# Designing a minibinder against Cse2

The target is the CRISPR-associated protein Cse2 from Rhodobacterales.

Target sequence: MTKDQETKRPGQIILAWWAHELGERTTGSQKALSAQLRRADDVSVLCHKPVHELAHALNIRDGAKIARLARVLAHVRSNTGANLPRKLGAGDPPVLSALRFERLIHSEGADLETAIRRALPMVGYAANVAHLGEALLFWTDKTRTKWCFDYYGTDAPEDSTAEDVSA

Starting binder: SSELLAQIASARREIRRAIARIAALYQEYLRALAESESGSEEEEIDLEEMEDDLAEELDNLADDLRFYRELKREYRRARASSGSSQ

A model of the two together, with the target as the first chain:
Amino acid sequence: MTKDQETKRPGQIILAWWAHELGERTTGSQKALSAQLRRADDVSVLCHKPVHELAHALNIRDGAKIARLARVLAHVRSNTGANLPRKLGAGDPPVLSALRFERLIHSEGADLETAIRRALPMVGYAANVAHLGEALLFWTDKTRTKWCFDYYGTDAPEDSTAEDVSA
Amino acid sequence: SSELLAQIASARREIRRAIARIAALYQEYLRALAESESGSEEEEIDLEEMEDDLAEELDNLADDLRFYRELKREYRRARASSGSSQ
């Protein structure tokens, strides 16, 4: 028995696929696929064999879901340890305003894809690929909650002295 | 209200940051375009990716401006309705 049979988390599968097919766009094949996926409609995205290989590896049969995942991954140029919500909340003021982040958190499907694609330039097209990929697959209230903790937990003055005293 | 004024200031900062990113990307694009003499397939793909990035950043800026204008409109409405009725 091998460790490959126990489970690869979906994020690890997504990261491996991204690194091979897109990565930092160092090969002609990676550059071509990136350009073909970035603004393609769902049907055009699904015309690429690597996209079907990803769908198979993730056991996904929802064409719209895999197409949105592939398009977002094509907008990530480098993989980082820090995840996207933590990067968006960094700084004072944060990279993405709290009001804009709230709109992102309450979005779904195509609107979520659009919000993330708009956020990626603000962090230099660099994100944690595994984390982002899993979030897109499992955009539940639990995931939204984790994103909120990451966004507010790094640089927010969340424990203001005034609030602690008045408790 | 002071919360709306803070949100308006934040939206202005986001617009400035977006404009700065667009300006930097545009200058990078112009350098790549000027250095592209052969029109090789890889150079053309790189240029197309920069063109797509510019288009996306311009769409984002348009949305940032719409959001900013919504905040200003909300502020004017709050002021007109005597949001200071105390």

Every structure and binding outcome described here is computed, not measured in an experiment.

## The two binder helices

What does S10→E + E49→M do to the starting binder?

Prediction: The variant ranks higher and becomes the template, the design on which further replacements are made. In helix 1, E10 rests against target S97, which serine only grazed. In helix 2, M49 gives up glutamate's hydrogen bond to target S34 and salt bridge to R77, and only brushes that region. The longer reach at position 10 may help, but the effects cannot be separated.

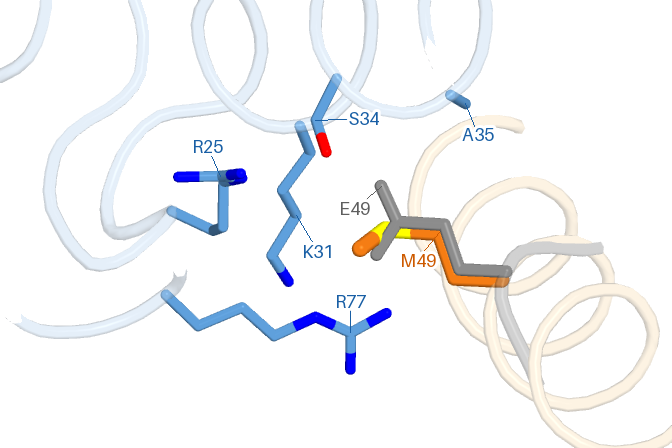
E49→M near target K31, S34, A35 and R77, with the old side chain gray, the new one orange and target residues blue. Throughout, dashed lines are the polar contacts of just the one model drawn; a bond that most other predictions lack is treated as absent in the text.

How does the new template respond to E14→Q + E56→K?

Prediction: Predicted binding is greatly improved, and both replacements carry forward. Q14 trades hydrogen bonds to target S97 and a salt bridge to R100 for a hydrogen bond to the V95 backbone. K56 loses salt bridges to target R38 and R117, but lies along H75 and R117. Binder M49 also settles against target A35. Lysine's hydrocarbon stem may fit well enough to offset the nearby positive charge of R38, though the contacts do not fully explain the gain.

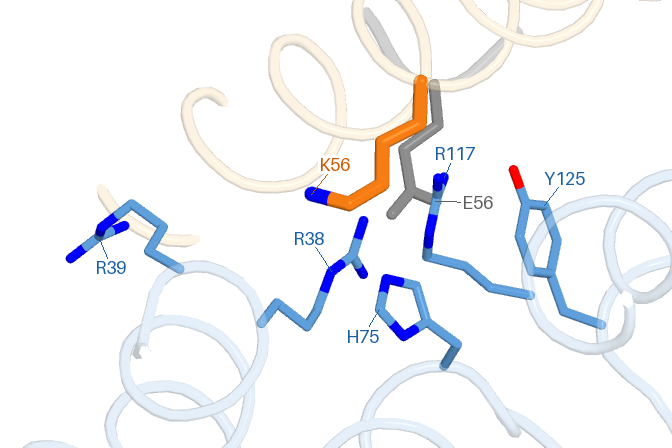
E56→K among target R38, H75 and R117.

What follows from Q7→D + N60→V?

Prediction: This pair is expected to hurt badly, and no reliable bound arrangement emerges. In the template, Q7 touches target L99, while N60 lies against target R118 and hydrogen-bonds to its backbone. Valine's side chain cannot make that bond, and aspartate is a poor partner for leucine, so either could be responsible.

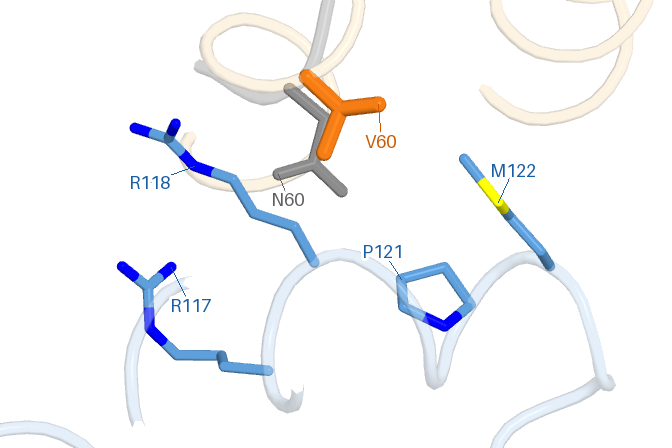
N60→V near target R117, R118, P121 and M122.

Where does R13→F + M49→E rank?

Prediction: It ranks far lower. F13 touches target P93, as arginine did. E49 exchanges contact with target A35 for a hydrogen bond to S34 and salt bridges to R38 and R77. Meanwhile, binder R17 loses its hydrogen bond to the target P94 backbone. Added salt bridges do not guarantee a better design.

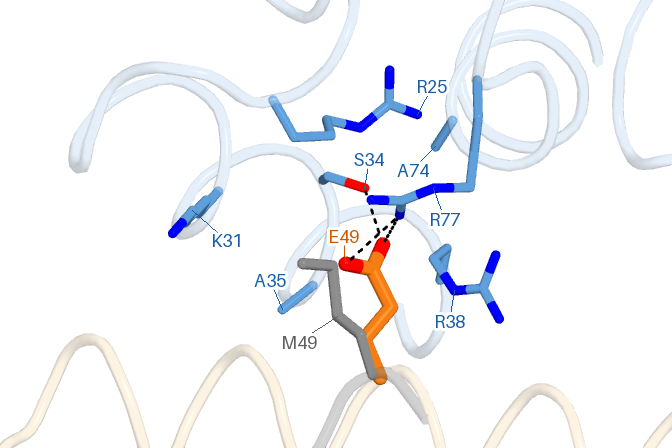
M49→E beside target S34, A35, R38 and R77.

## The middle of helix 2 and its neighbors

How do the hydrophobic replacements K56→L + N60→F fare?

Prediction: Predicted binding is sharply reduced. L56 hardly reaches target R117 and loses lysine's contact with H75. F60 still lies against target R118, but without the backbone hydrogen bond. The salt bridges from binder D52 to target R38 and binder D59 to target R117 also disappear, suggesting that nonpolar bulk suits this charged stretch poorly.

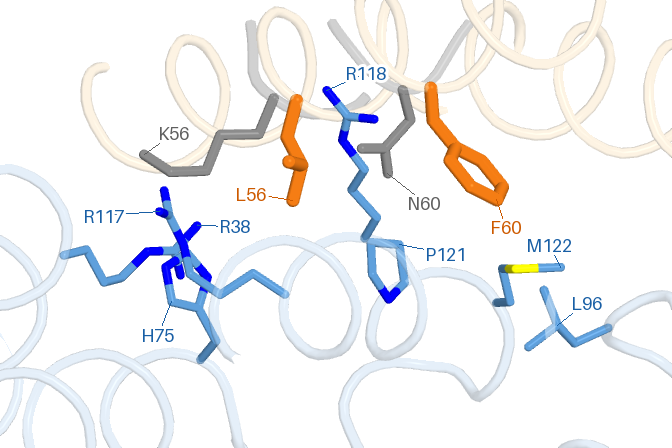
K56→L + N60→F among target R38, H75, R117 and R118.

What is the effect of R13→Y + K56→P + L71→E?

Prediction: The variant falls far below the template. Y13 keeps contact with target P93, P56 only skims R117 and R118, and E71 loses leucine's faint touch on L99. Binder Q14 shifts its backbone hydrogen bond from target V95 to P94. Proline tends to disrupt helices, making it a plausible cause, though it is not tested alone.

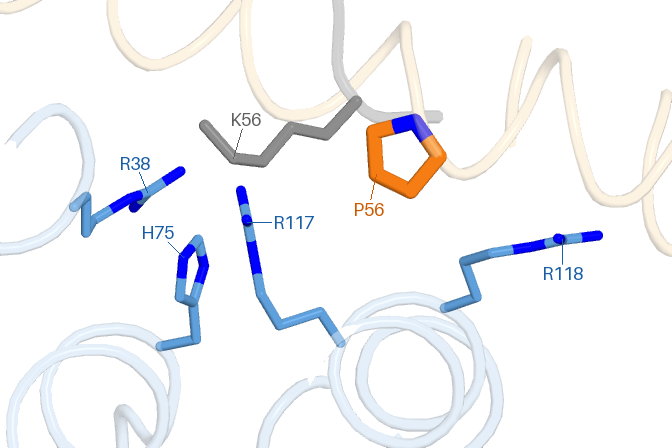
K56→P near target R38, H75, R117 and R118.

Does M49→V + K56→W help or hurt?

Prediction: It is expected to hurt a great deal. The shorter V49 makes only glancing contact with target A35, R38 and R77. W56 covers target H75, R117 and R118, but binder D59 loses its salt bridge to R117. The ring may crowd its neighbors, or the branched valine may suit the helix less well than methionine.

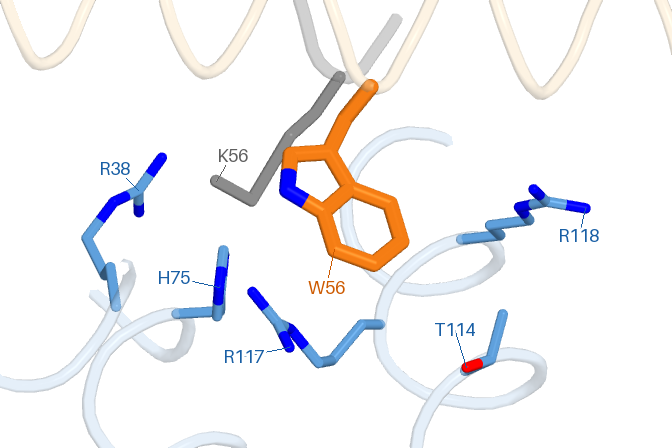
K56→W beside target H75, R117 and R118.

What happens with I45→L + M49→E?

Prediction: Predicted binding is essentially unchanged, and the template stays. L45 sits against target K31 and A32, just as isoleucine did. E49 swaps contact with target A35 for salt bridges to R38 and R77, apparently an even trade. This points to R13→F as the likelier liability in the earlier R13→F + M49→E variant.

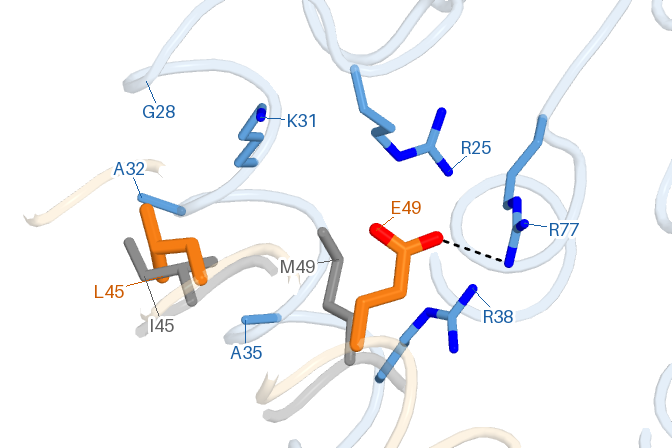
I45→L + M49→E near target K31, A32, R38 and R77.

How does R17→D + D53→L compare with the template?

Prediction: It ranks much lower, with no dependable placement on the target. Template R17 hydrogen-bonds to the target P94 backbone, and D53 forms salt bridges with target R38 and R77. Aspartate cannot donate arginine's hydrogen bond, and leucine offers no countercharge, so either loss could matter.

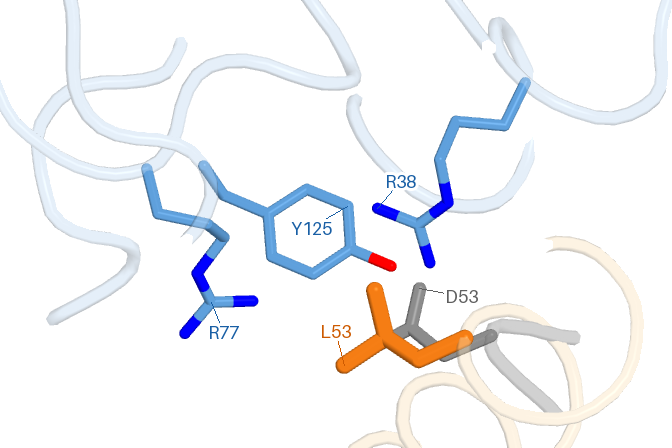
D53→L near target R38, R77 and Y125.

## Around the target's P93–R103 stretch

What comes of R13→H + E57→N + F67→L?

Prediction: The combination is expected to hurt substantially. H13 stays against target P93, while N57 only brushes P121 and Y125, where glutamate rested firmly on P121. L67 keeps target L99 but loses phenylalanine's reach to R100 and R103. Binder K56 and D59 also lose their contacts with target R117. The damage cannot be assigned to one replacement.

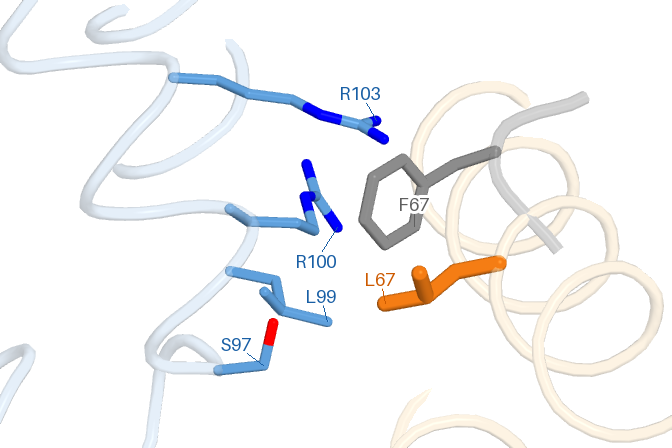
F67→L beside target L99, R100 and R103.

Which way does E10→Q + E57→V move the design?

Prediction: Predicted binding is reduced. Q10 touches target P93 as well as S97, and V57 maintains contact with P121. Binder R17, however, loses its hydrogen bond to the target P94 backbone. Both replacements remove a negative charge facing an arginine-rich target, which might contribute, but the direct contacts explain little.

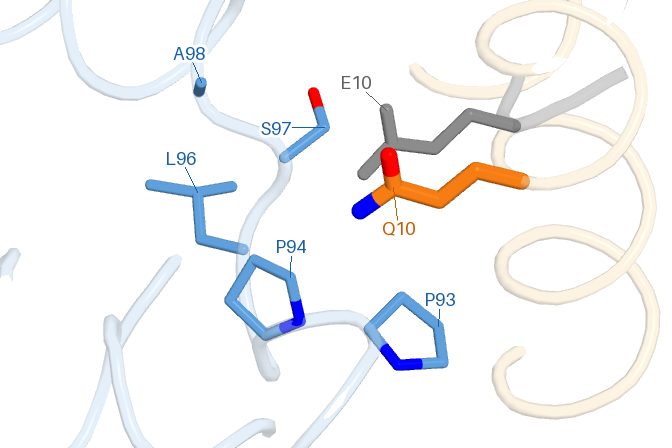
E10→Q near target P93 and S97.

What does R17→E + R21→E + D64→A do?

Prediction: The variant ranks far lower, and the binder docks differently. E17 leaves the target P94 backbone for L99. E21 leaves target M122 to form salt bridges with R100, R103 and R118, while A64 loses aspartate's bridge to R100. The new acids may draw helix 1 toward these arginines at the expense of the original fit.

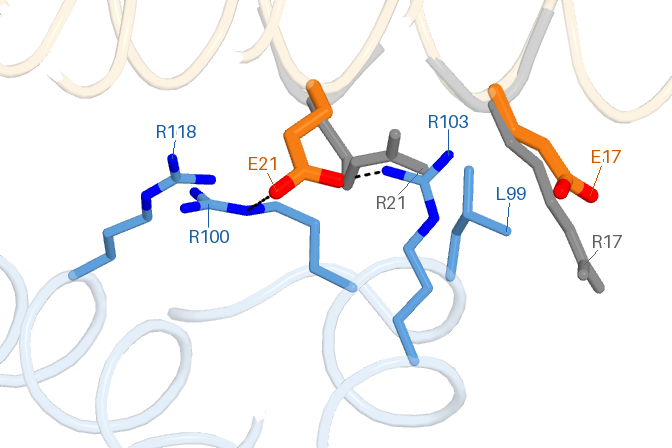
R17→E + R21→E near target L99, R100, R103 and R118, with the old binder laid onto the new pose.

How does E57→N + D63→Y + F67→L fare?

Prediction: Predicted binding is improved, and this variant becomes the template. N57 rests on target P121 and hydrogen-bonds to Y125. Y63 gives up salt bridges to target R100 and R118, instead lying against both and hydrogen-bonding to R103. L67 contacts target L99 and R100. Binder N60 gains a hydrogen bond to target R100, and binder K56 gains one to the target R38 backbone.

Aromatic rings pair well with arginine, and the smaller leucine may leave room for tyrosine. The same replacements at 57 and 67 did poorly alongside R13→H, so their value may depend on context.

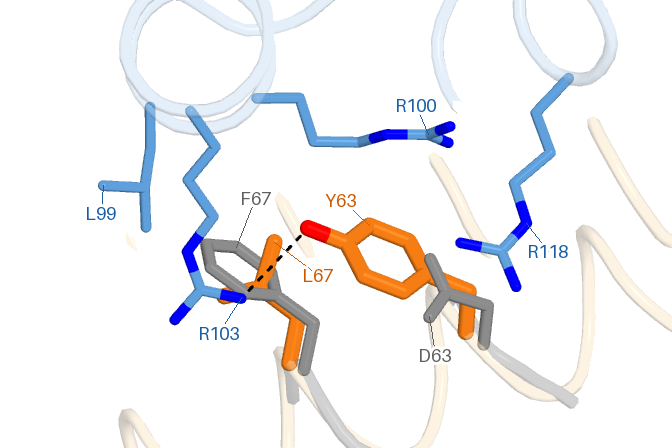
D63→Y + F67→L among target L99, R100, R103 and R118.

Starting from this template, where does E3→R + R13→F rank?

Prediction: It ranks lower. Position 3 has no lasting target contact with either side chain, and F13 still touches target P93. Binder Q14 loses contact with target S97 and gains a hydrogen bond to the P94 backbone, while binder N60 loses its bond to the target R118 backbone. Each ring tried at position 13 accompanies this new Q14 bond, hinting at a less favorable seating of helix 1.

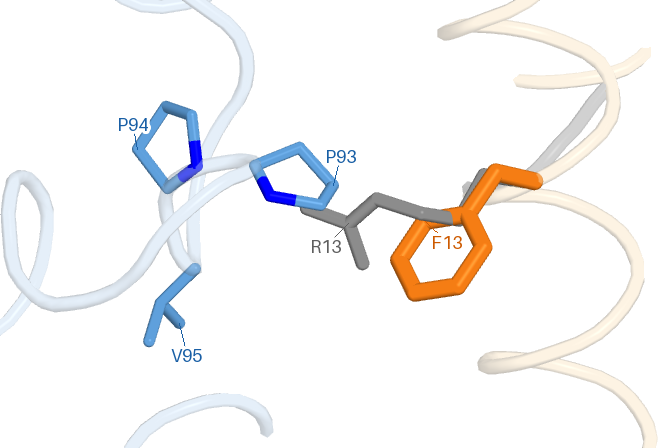
R13→F beside target P93, P94 and V95.

## Facing target R38 and R77

What is the result of M49→E + D53→S?

Prediction: Predicted binding drops steeply. E49 forms a salt bridge with target R77 but loses methionine's fit against S34, A35 and R38. S53 hydrogen-bonds to target Y125 instead of bridging R38 and R77. Since M49→E was tolerated alongside I45→L on the previous template, losing D53 is the likelier cause.

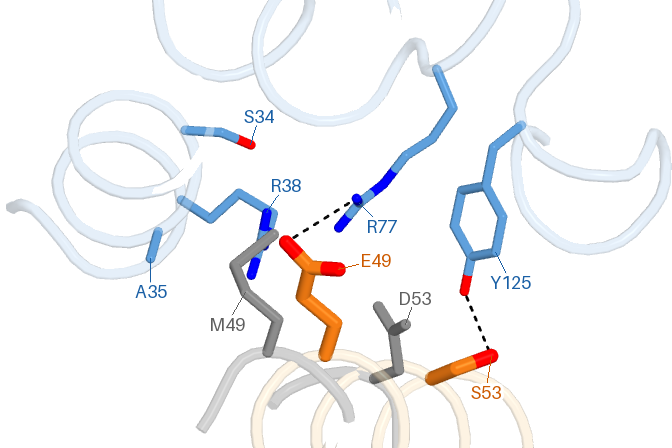
M49→E + D53→S near target R38, R77 and Y125.

How about Q7→D + I45→L + D53→S?

Prediction: This variant ranks far lower, and its binding position is uncertain. Template Q7 only grazes target L99, and I45 lies against K31 and A32, a role leucine filled earlier. Suspicion again falls on removing the salt bridges from binder D53 to target R38 and R77, although Q7→D may contribute.

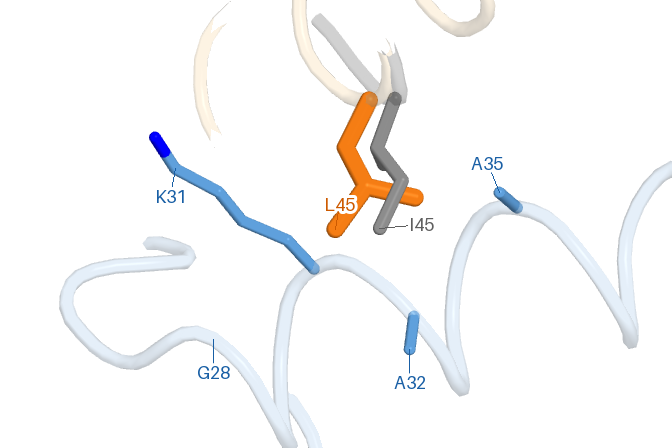
I45→L near target K31 and A32, with the variant laid onto the earlier design's pose.

What does D53→A + N60→V bring?

Prediction: It is expected to hurt severely, and no trustworthy complex is modelled. Alanine cannot reproduce the salt bridges to target R38 and R77. Valine cannot supply asparagine's hydrogen bonds to target R100 and the R118 backbone. Both polar anchors go at once, so their individual shares are unknown.

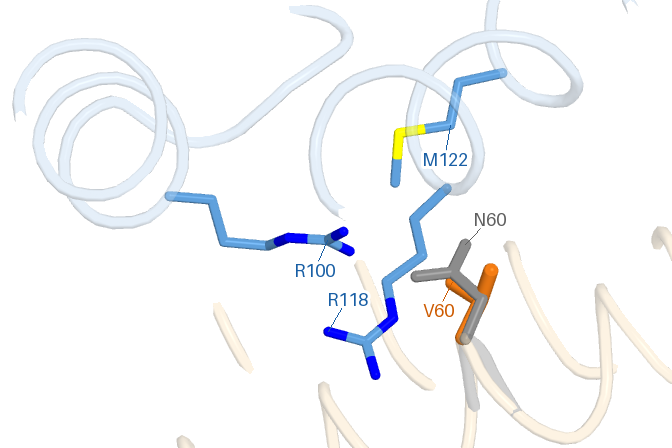
N60→V near target R100, R118 and M122, with the variant laid onto the earlier design's pose.

How does M49→E + K56→E, which restores two starting residues, compare?

Prediction: The variant ranks lower. E49 forms salt bridges with target R38 and R77. E56 hydrogen-bonds to target H75 and Y125, but loses lysine's contact with R117 and its bond to the R38 backbone. Binder D53 also loses its bridge to target R38, suggesting that the clustered acids compete for the same partner.

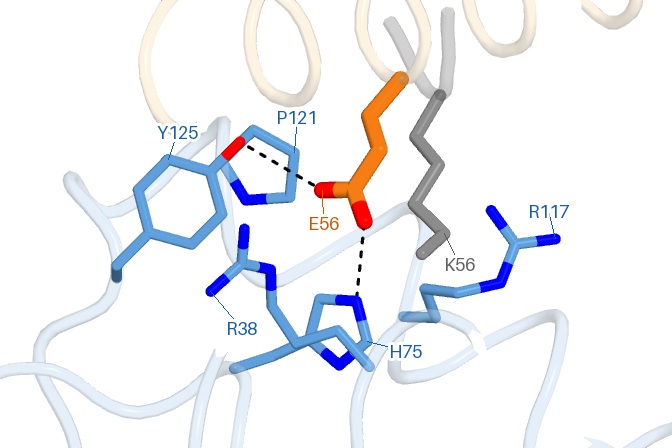
K56→E among target R38, H75, R117 and Y125.

## What Cse2 wants from a binder

The best design carries S10→E + E14→Q + E49→M + E56→K + E57→N + D63→Y + F67→L. It ranks far higher than the start, with a confidently predicted interface.

Final binder: SSELLAQIAEARRQIRRAIARIAALYQEYLRALAESESGSEEEEIDLEMMEDDLAKNLDNLAYDLRLYRELKREYRRARASSGSSQ

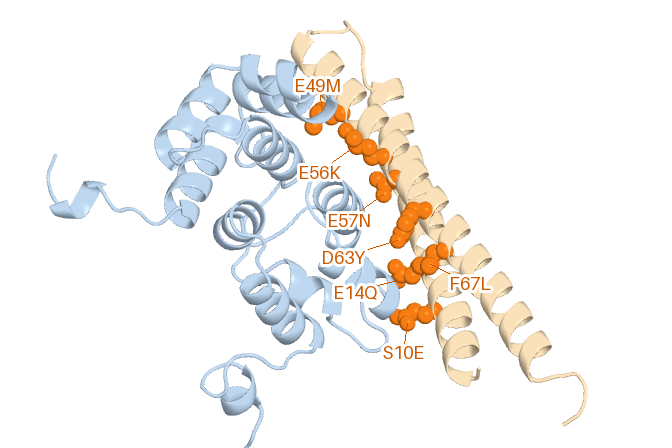
The final complex, with the target pale blue, the binder pale orange and side chains that differ from the start as orange spheres.

The predictions favor a polar core on helix 2: acidic D53 facing target R38 and R77, and N60 hydrogen-bonding to target R100 and the R118 backbone. Every variant replacing either ranks far lower, though always with other replacements present. Binder D46, E48, D52, D59, D64 and E70 supply further salt bridges.

Around that core, the predictions favor fit as well as charge. Long, flexible K56 lies along target H75 and R117, and N57 bonds to target Y125. Aromatic Y63 meets target R100, R103 and R118, with L67 against L99. Position 45 accepts isoleucine or leucine, and position 49 takes methionine, with glutamate tolerated in one setting. On helix 1, the favored set is E10, R13 and Q14 along the target's P93–S97 loop, with R21 against target M122.

The combined replacements argue against rings at 13, acids at 17 and 21, and leucine, proline or tryptophan at 56. Although this target surface is rich in arginine, adding acids does not reliably improve predicted binding.